Sequence edits to a minibinder against the ATP synthase epsilon chain

Target, the ATP synthase epsilon chain of an unclassified Actinomycetales organism (possibly one domain): MAGKTLRVDVVSPTGVVWSGEASQVTVPSEAGSLGVLPGREPVLAVLKEGDVRVFAGGGSQDLPISGGFVSVDDDVVTVVTSDPTTLAEFAADQAAATEEA

Starting binder, 81 residues: SLYTLYLITENGEEIKIRPVSEERLEEVLERMGAKPKDVEEEDGEKRAYFYIVQDDGSVLKVEIIFKNKKAYLRFFPPLSQ

Computed backbone of the complex, before any changes:
């Protein structure tokens, strides 16, 4: 249990925005912020406007979304957003920063 | 009956998500604010179309194609025209 990670994909209609392993993901579910840790029961939930927060590499990143859904099963987390403009802008900024670093 | 749900990106990537029933998938879309628009059936393929009206008045189109126990979900971004 300790030391397990999540396999996370955050996906927009234009492509994968974030992919990798994380220790935790927090998503803006309809019922409030939903924390996902390794070992969580399967979930399929609708997301409202807010931030998906991904904890990886000892830090965290916030990914703004306007809505979508999250699927969690067997420590695989897939966040699907319906608003490609917001995530597409974020993904472009992240990709450019990574390549220049 | 369950379908394997895939998200299809604009550049043609197929991202496998999970098994889901048609009813559950449509329920999720409805709760996201998608409104059904049309359903077409041809040659054993069912295509369901939904629209999401965003806060700025723009319209996001949604398509689900059900084929061979797979469901292909696409979101079409708002166009400037």
């Amino acid at each position: 249990m300790a030391g397990k990670t999540l396999r996370v994909d955050v996906v927009s209609p234009t492509g994968v925005v974030w992919s990798g392993e994380a220790s935790q993901v927090t998503v803006p579910s309809e019922a409030g912020s939903l924390g996902v840790l390794p070992g969580r029961e399967p979930v399929l939930a609708v997301l409202k406007e807010g931030d998906v927060r991904v904890f990886a590499g000892g830090g965290s990143q916030d990914l703004p979304i306007s809505g979508g859904f999250v699927s969690v099963d067997d420590d695989v987390v897939t966040v699907v957003t319906s608003d490609p403009t917001t995530l597409a802008e974020f993904a472009a900024d992240q990709a450019a920063a990574t390549e220049e670093a | 009956s369950l379908y394997t749900l895939y998200l299809i990106t604009e550049n043609g990537e197929e991202i496998k998500i999970r098994p889901v029933s048609e009813e559950r998938l449509e329920e999720v879309l409805e709760r996201m604010g998608a409104k059904p628009k049309d359903v077409e059936e041809e040659d054993g393929e069912k295509r369901a179309y939904f629209y999401i009206v965003q806060d700025d008045g723009s319209v996001l189109k949604v398509e689900i194609i059900f084929k061979n126990k797979k469901a292909y979900l696409r979101f079409f971004p708002p166009l400037s025209q």

The site lay mainly on the target's strands, where Val11, Leu44, Val46, Phe69 and Val80 offered a hydrophobic surface, bordered by Ser71 and by loops bearing Pro13, Glu30, Ser82 and Asp83. The binder covered it with several strands and its first helix. Every structure and binding outcome reported here was computed, not measured. Each variant was made from, and compared with, the best design so far, called the incumbent; all edits were to the binder.

1. Two helix residues were edited, arginine 24 to tryptophan and arginine 31 to tyrosine. Arg24 had packed against target Leu44 and hydrogen-bonded to its backbone, while Arg31 had paired with Glu30 and touched Val46. The variant ranked worse. The binder shifted, with Trp24 reaching target Phe69 and Ser71, and Tyr31 lying along Leu44, Ala45 and Val46. The rings apparently did not make up for the lost polar bonds and displaced strand contacts.

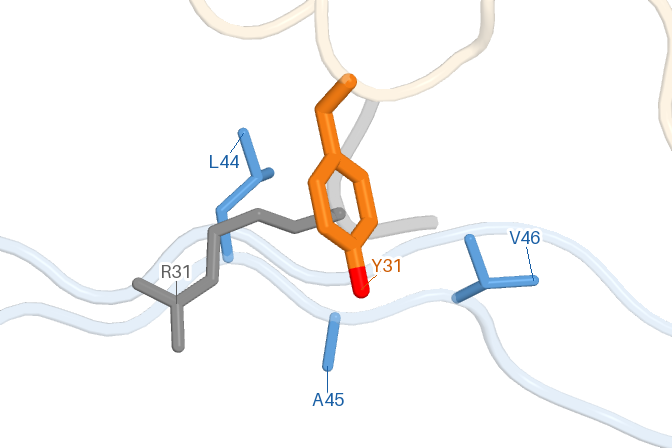
Arginine 31 to tyrosine near target Leu44, Ala45 and Val46, with the old binder overlaid on the new pose (old side chain gray, new orange, target blue). Each close-up shows one of several predicted models, with close polar atoms joined by dashes; only those that persist from model to model count as bonds in the text.

2. The edits were glutamate 10 to tyrosine, arginine 24 to leucine, arginine 31 to glutamate and leucine 73 to alanine. Glu10, in a loop, had touched target Thr14 and formed a backbone hydrogen bond with Pro13; strand residue Leu73 had contacted Phe69, and the arginines lay as before. The variant underperformed in silico. Tyr10 kept the backbone bond, but the arginines' polar bonds disappeared and Ala73 fell short of Phe69. Any of these losses could have contributed.

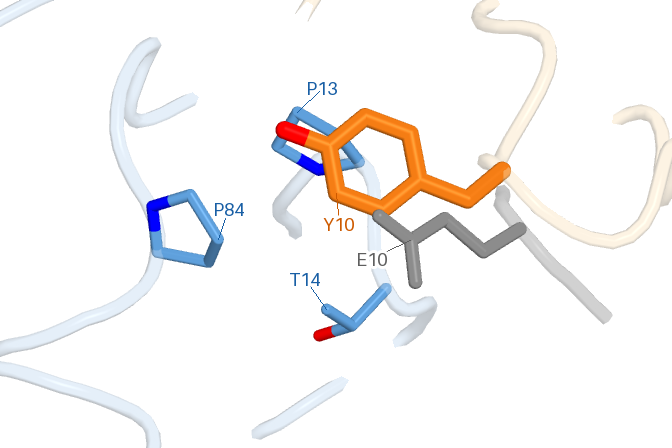
Glutamate 10 to tyrosine, with target Pro13, Thr14 and Pro84.

3. Threonine 9 to methionine, in the first strand, accompanied three helix edits: valine 28 to tyrosine, arginine 31 to tyrosine and methionine 32 to arginine. Thr9 had touched target Thr14 and Gly15, and the helix residues had together covered Glu30, Leu44, Val46, Gly68 and Phe69. Predicted binding was far weaker, and no reliable complex emerged. Added bulk and a charge over the hydrophobic patch were plausible causes.

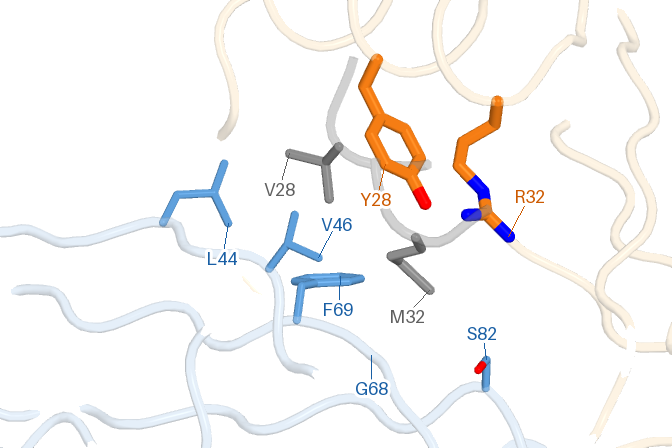
Valine 28 to tyrosine and methionine 32 to arginine, overlaid on the incumbent's pose near target Leu44, Val46 and Phe69.

4. This variant combined glutamate 10 to aspartate, beside target Pro13 and Thr14, with glutamine 54 to lysine, at a strand position that had grazed Asp83. It was favored by the calculation and became the incumbent. Asp10 retained the backbone bond to Pro13, and Lys54 formed a salt bridge with Asp83. The charge pair was the likelier source of the gain, though neither edit was tested alone.

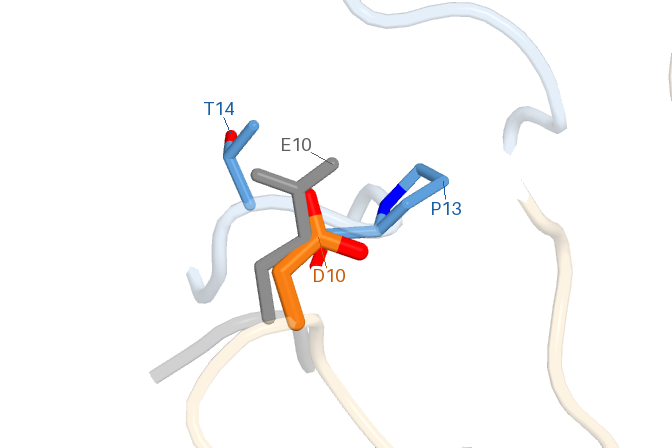
Glutamate 10 to aspartate, with target Pro13 and Thr14.

5. The edits were leucine 7 to phenylalanine, glutamate 13 to arginine, valine 28 to leucine and valine 59 to isoleucine. Leu7, in the first strand, had rested on target Val11 and Val80, and Val28 on Leu44, Val46 and Phe69; the other two, both in strands, had no stable partner. The variant was predicted to bind more tightly, and all four edits were carried forward. Phe7 additionally reached target Ser12 and Pro13, Arg13 brushed Val16, Leu28 gave up Val46, and Ile59 made no contact. The ring's broader coverage may have helped.

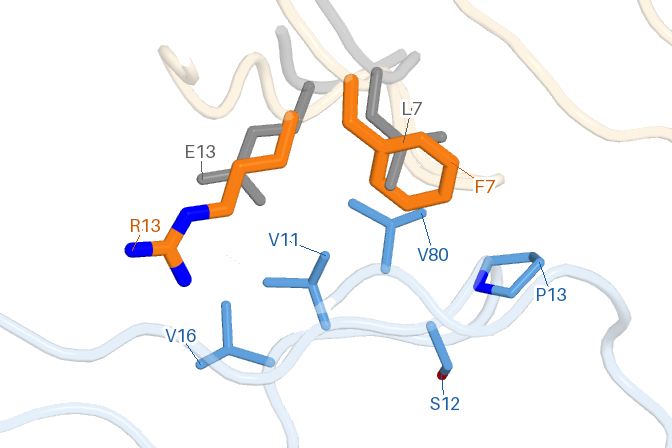
Leucine 7 to phenylalanine and glutamate 13 to arginine, with target Val11, Ser12, Pro13, Val16 and Val80.

6. Lysine 67 to aspartate and asparagine 68 to glycine altered a strand end and the adjoining loop, both clear of the target. The ranking was essentially unchanged, and the incumbent was kept. Neither new residue made contact, which probably explained why even a charge reversal was tolerated.

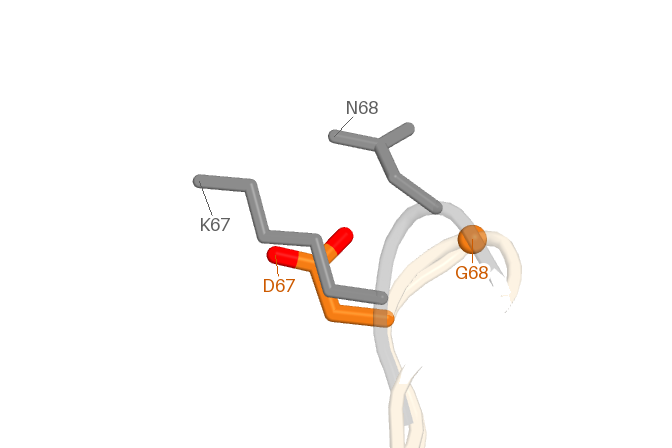
Lysine 67 to aspartate and asparagine 68 to glycine, with no target residue near enough to draw.

7. Isoleucine 17 to arginine was paired with arginine 24 to glutamate. Ile17, in the second strand, had sat against target Phe69 and Thr78, and Arg24 now only packed against Leu44. The variant was far inferior by the score and could not be placed with confidence. Burying a charge beside Phe69 would be costly, and glutamate offers Leu44 less nonpolar surface than arginine.

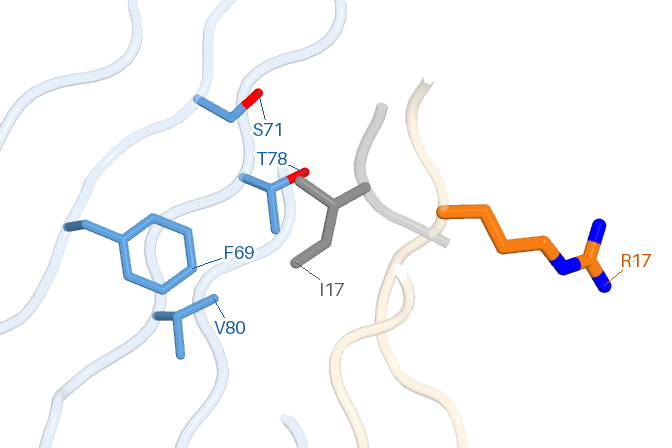
Isoleucine 17 to arginine, overlaid on the incumbent's pose near target Phe69, Ser71, Thr78 and Val80.

8. The edits were arginine 18 to lysine, leucine 28 to isoleucine, methionine 32 to isoleucine and phenylalanine 75 to alanine. Arg18, in the second strand, had hydrogen-bonded to the backbone of target Val43 and touched Ser71. Leu28 and Met32 had covered the patch around Phe69, and strand residue Phe75 had met Thr81 and Ser82. The variant ranked far worse, with no dependable binding mode. Lysine may not have reproduced arginine's bond, but the lost ring and branched helix residues could equally have mattered.

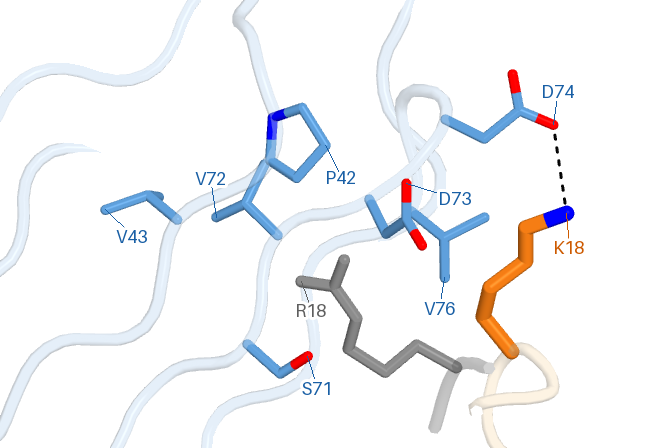
Arginine 18 to lysine, with target Pro42, Val43, Ser71 and Asp73.

9. Isoleucine 17 to tryptophan, facing target Phe69 and Thr78, came with proline 77 to phenylalanine, in a loop lacking steady contact. The calculation strongly disfavored the pair and left the binder's position uncertain. Tryptophan may have been too large for the space beside Phe69, although the loop edit could not be excluded.

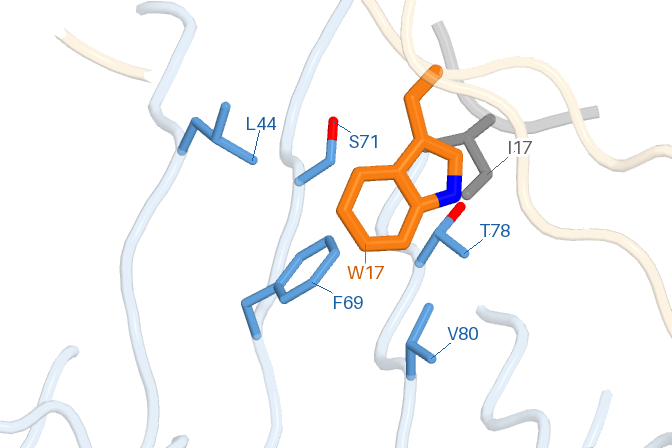
Isoleucine 17 to tryptophan, with target Phe69, Ser71, Thr78 and Val80.

10. Phenylalanine 7 to tyrosine was combined with leucine 28 to valine. Phe7 had spanned target Val11, Ser12, Pro13 and Val80, and Leu28 had touched Leu44 and Phe69. The variant ranked level with the incumbent, which stayed. Both replacements kept these partners, suggesting room for a hydroxyl at 7 and no strict need for leucine at 28.

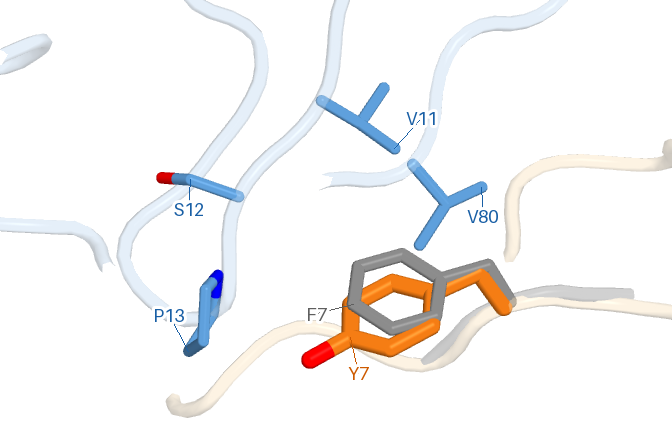
Phenylalanine 7 to tyrosine, with target Val11, Ser12, Pro13 and Val80.

11. The edits were arginine 31 to methionine and proline 77 to valine. Arg31 by now only skimmed target Glu30 and Val46, and Pro77 had no stable partner. Predicted binding was about the same, and neither edit was retained. Met31 packed against Val46, and Val77 against target Pro13 and Pro84. These peripheral contacts apparently added little, and Arg31 seemed dispensable.

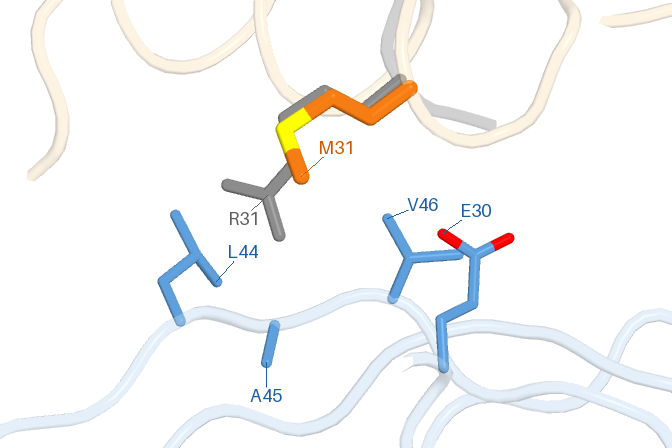
Arginine 31 to methionine, with target Glu30, Leu44, Ala45 and Val46.

12. Arginine 18 to tyrosine, at the contact with target Val43 and Ser71, accompanied proline 77 to glutamine in the loop. The variant underperformed by a wide margin in silico. Tyr18 lay against target Asp73, and Gln77 hydrogen-bonded to Asp83. Since position 77 had accepted valine, the lost bond to the Val43 backbone was the more probable cause.

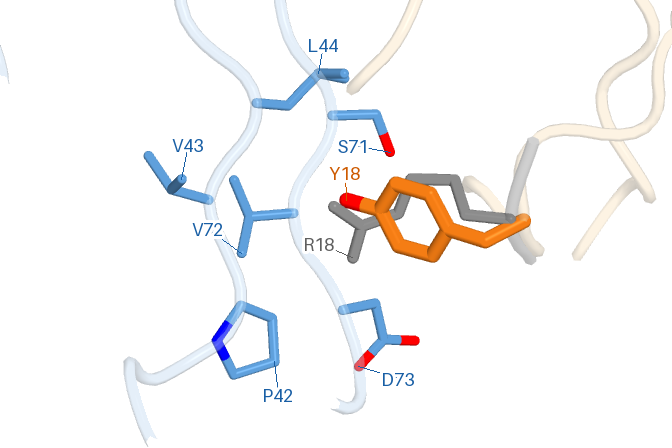
Arginine 18 to tyrosine, with target Val43, Ser71 and Asp73.

13. This variant carried arginine 13 to methionine and arginine 24 to proline, whose original side chains had brushed target Val16 and packed against Leu44, respectively. It was inferior by the score. Met13 made no steady contact, and Pro24 scarcely reached Leu44. Proline's short ring probably left Leu44 less covered and may have disturbed the helix.

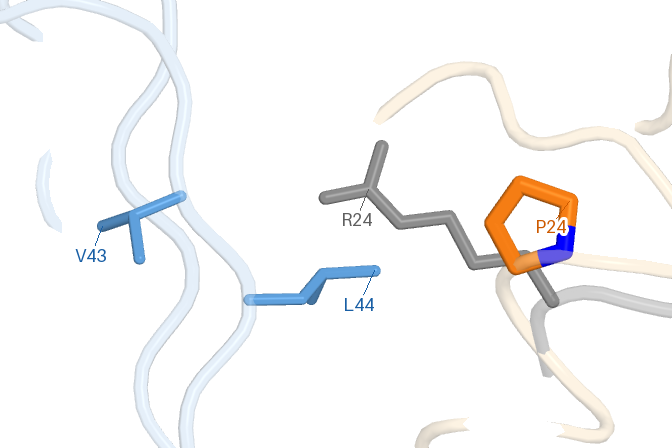
Arginine 24 to proline, with target Val43 and Leu44.

14. Leucine 73 to glutamate, opposite target Phe69, was joined by proline 77 to asparagine, just outside the interface. The variant was predicted to bind much more weakly and yielded no trustworthy arrangement. A carboxylate against an aromatic face would lose water without gaining a partner, making Glu73 the likelier cause.

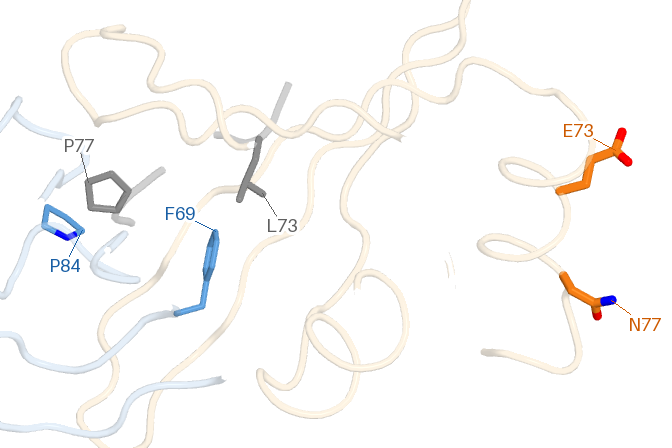
Leucine 73 to glutamate and proline 77 to asparagine, overlaid on the incumbent's pose near target Phe69 and Pro84.

15. Phenylalanine 7 to tyrosine, on the patch around target Val11, was paired with arginine 13 to asparagine, near Val16. The calculation gave neither design a clear edge, so the incumbent remained. Tyr7 kept Val11, Pro13 and Val80, whereas Asn13 had no stable contact. The slight touch on Val16 thus appeared unimportant.

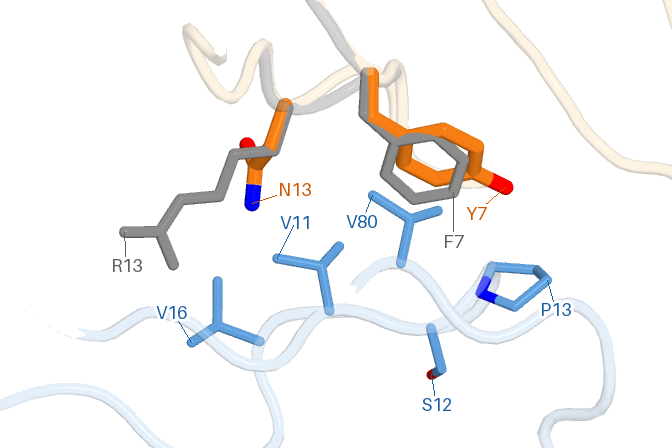
Phenylalanine 7 to tyrosine and arginine 13 to asparagine, with target Val11, Pro13, Val16 and Val80.

16. Four strand residues were edited: phenylalanine 7 to methionine, isoleucine 17 to leucine, leucine 60 to methionine and leucine 73 to isoleucine. Phe7 had covered the target's Val11 patch, Ile17 and Leu73 had flanked Phe69, and Leu60 had touched Ser82. The variant ranked worse. Both methionines kept their partners and Leu17 added Ser71 and Val80, but Ile73 lost Phe69, and binder Arg18 traded its bond to Val43 for one to Ser71. Side-chain shape therefore seemed to matter even among hydrophobic residues.

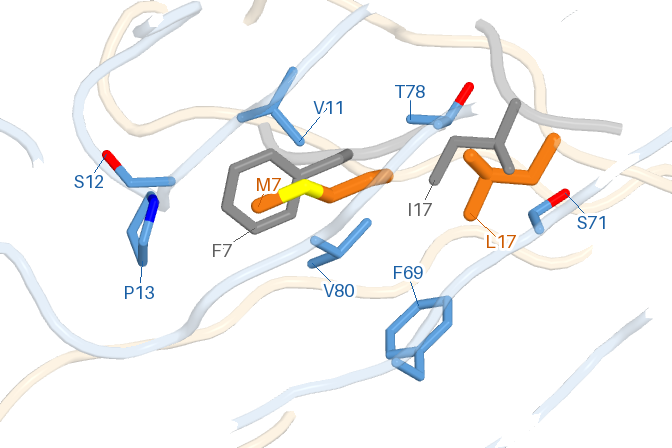
Phenylalanine 7 to methionine and isoleucine 17 to leucine, with target Val11, Pro13, Phe69, Thr78 and Val80.

17. The edits, both in strands, were alanine 48 to lysine, which lay clear of the target, and phenylalanine 75 to methionine, which faced target Thr81 and Ser82. The variant performed comparably in silico and was not adopted. Lys48 made no contact, while Met75 reached Phe69, Val80 and Ser82. Binder Leu73 lost its hold on Phe69, for which the flexible methionine may have compensated.

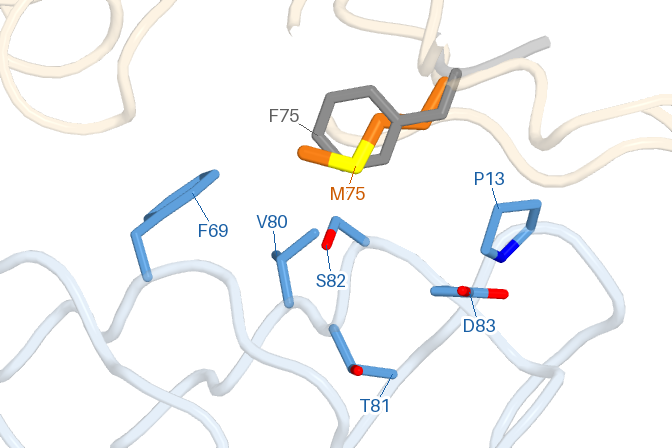
Phenylalanine 75 to methionine, with target Phe69, Val80, Thr81 and Ser82.

18. The edits were isoleucine 15 to serine, arginine 18 to leucine, arginine 24 to methionine and leucine 28 to histidine. Strand residue Ile15 had touched target Val11, Arg18 had bonded to Val43, and the two helix residues had shared Leu44. The variant was strongly disfavored by the calculation. Ser15 hardly met Val11, Leu18 moved to target Asp73, Met24 lost contact, and the Lys54 salt bridge broke. His28 hydrogen-bonded to the Leu44 backbone but left Phe69, and one new bond presumably could not offset these losses.

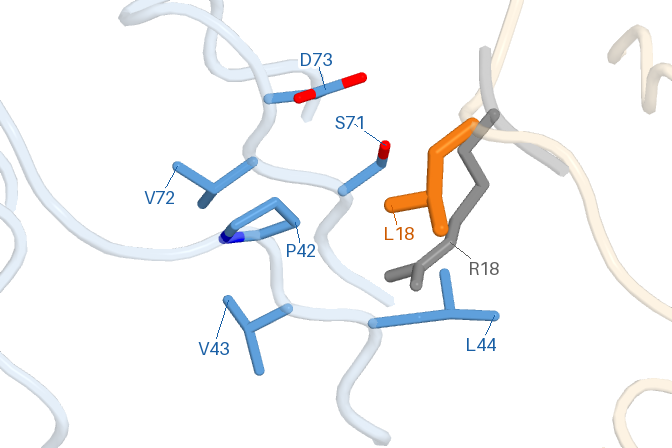
Arginine 18 to leucine, with target Val43, Ser71 and Asp73.

The best design was variant 5, which ranked better than the start and had a confidently predicted interface. It carried Asp10 and Lys54 from variant 4, together with Phe7, Arg13, Leu28 and Ile59.

Final binder: SLYTLYFITDNGREIKIRPVSEERLEELLERMGAKPKDVEEEDGEKRAYFYIVKDDGSILKVEIIFKNKKAYLRFFPPLSQ

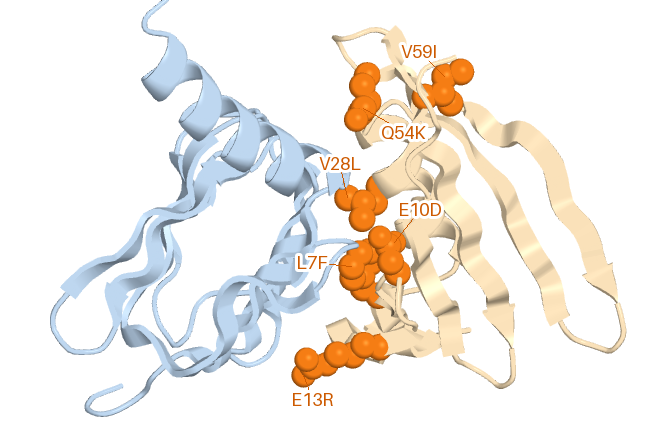
The final complex, with the target pale blue, the binder pale orange and side chains that differ from the start as orange spheres.

Because edits always came in groups, individual preferences remained inferences. The predictions favored aliphatic binder residues around target Phe69, Leu44 and Val46: isoleucine at 17, leucine or valine at 28, methionine at 32 and leucine at 73. Near target Val11 they favored phenylalanine or tyrosine at 7 and isoleucine at 15, and near Ser82, leucine at 60 and phenylalanine or methionine at 75. The preferred polar contacts were binder Arg18 to the Val43 backbone, Lys54 to Asp83, and the backbone of residue 10 to Pro13. Binder positions 13, 31, 48, 67 and 68 tolerated change. The calculation disfavored every variant that replaced Arg18 or Arg24, put a charge at 17, 32 or 73, or placed a large ring at 17 or 28.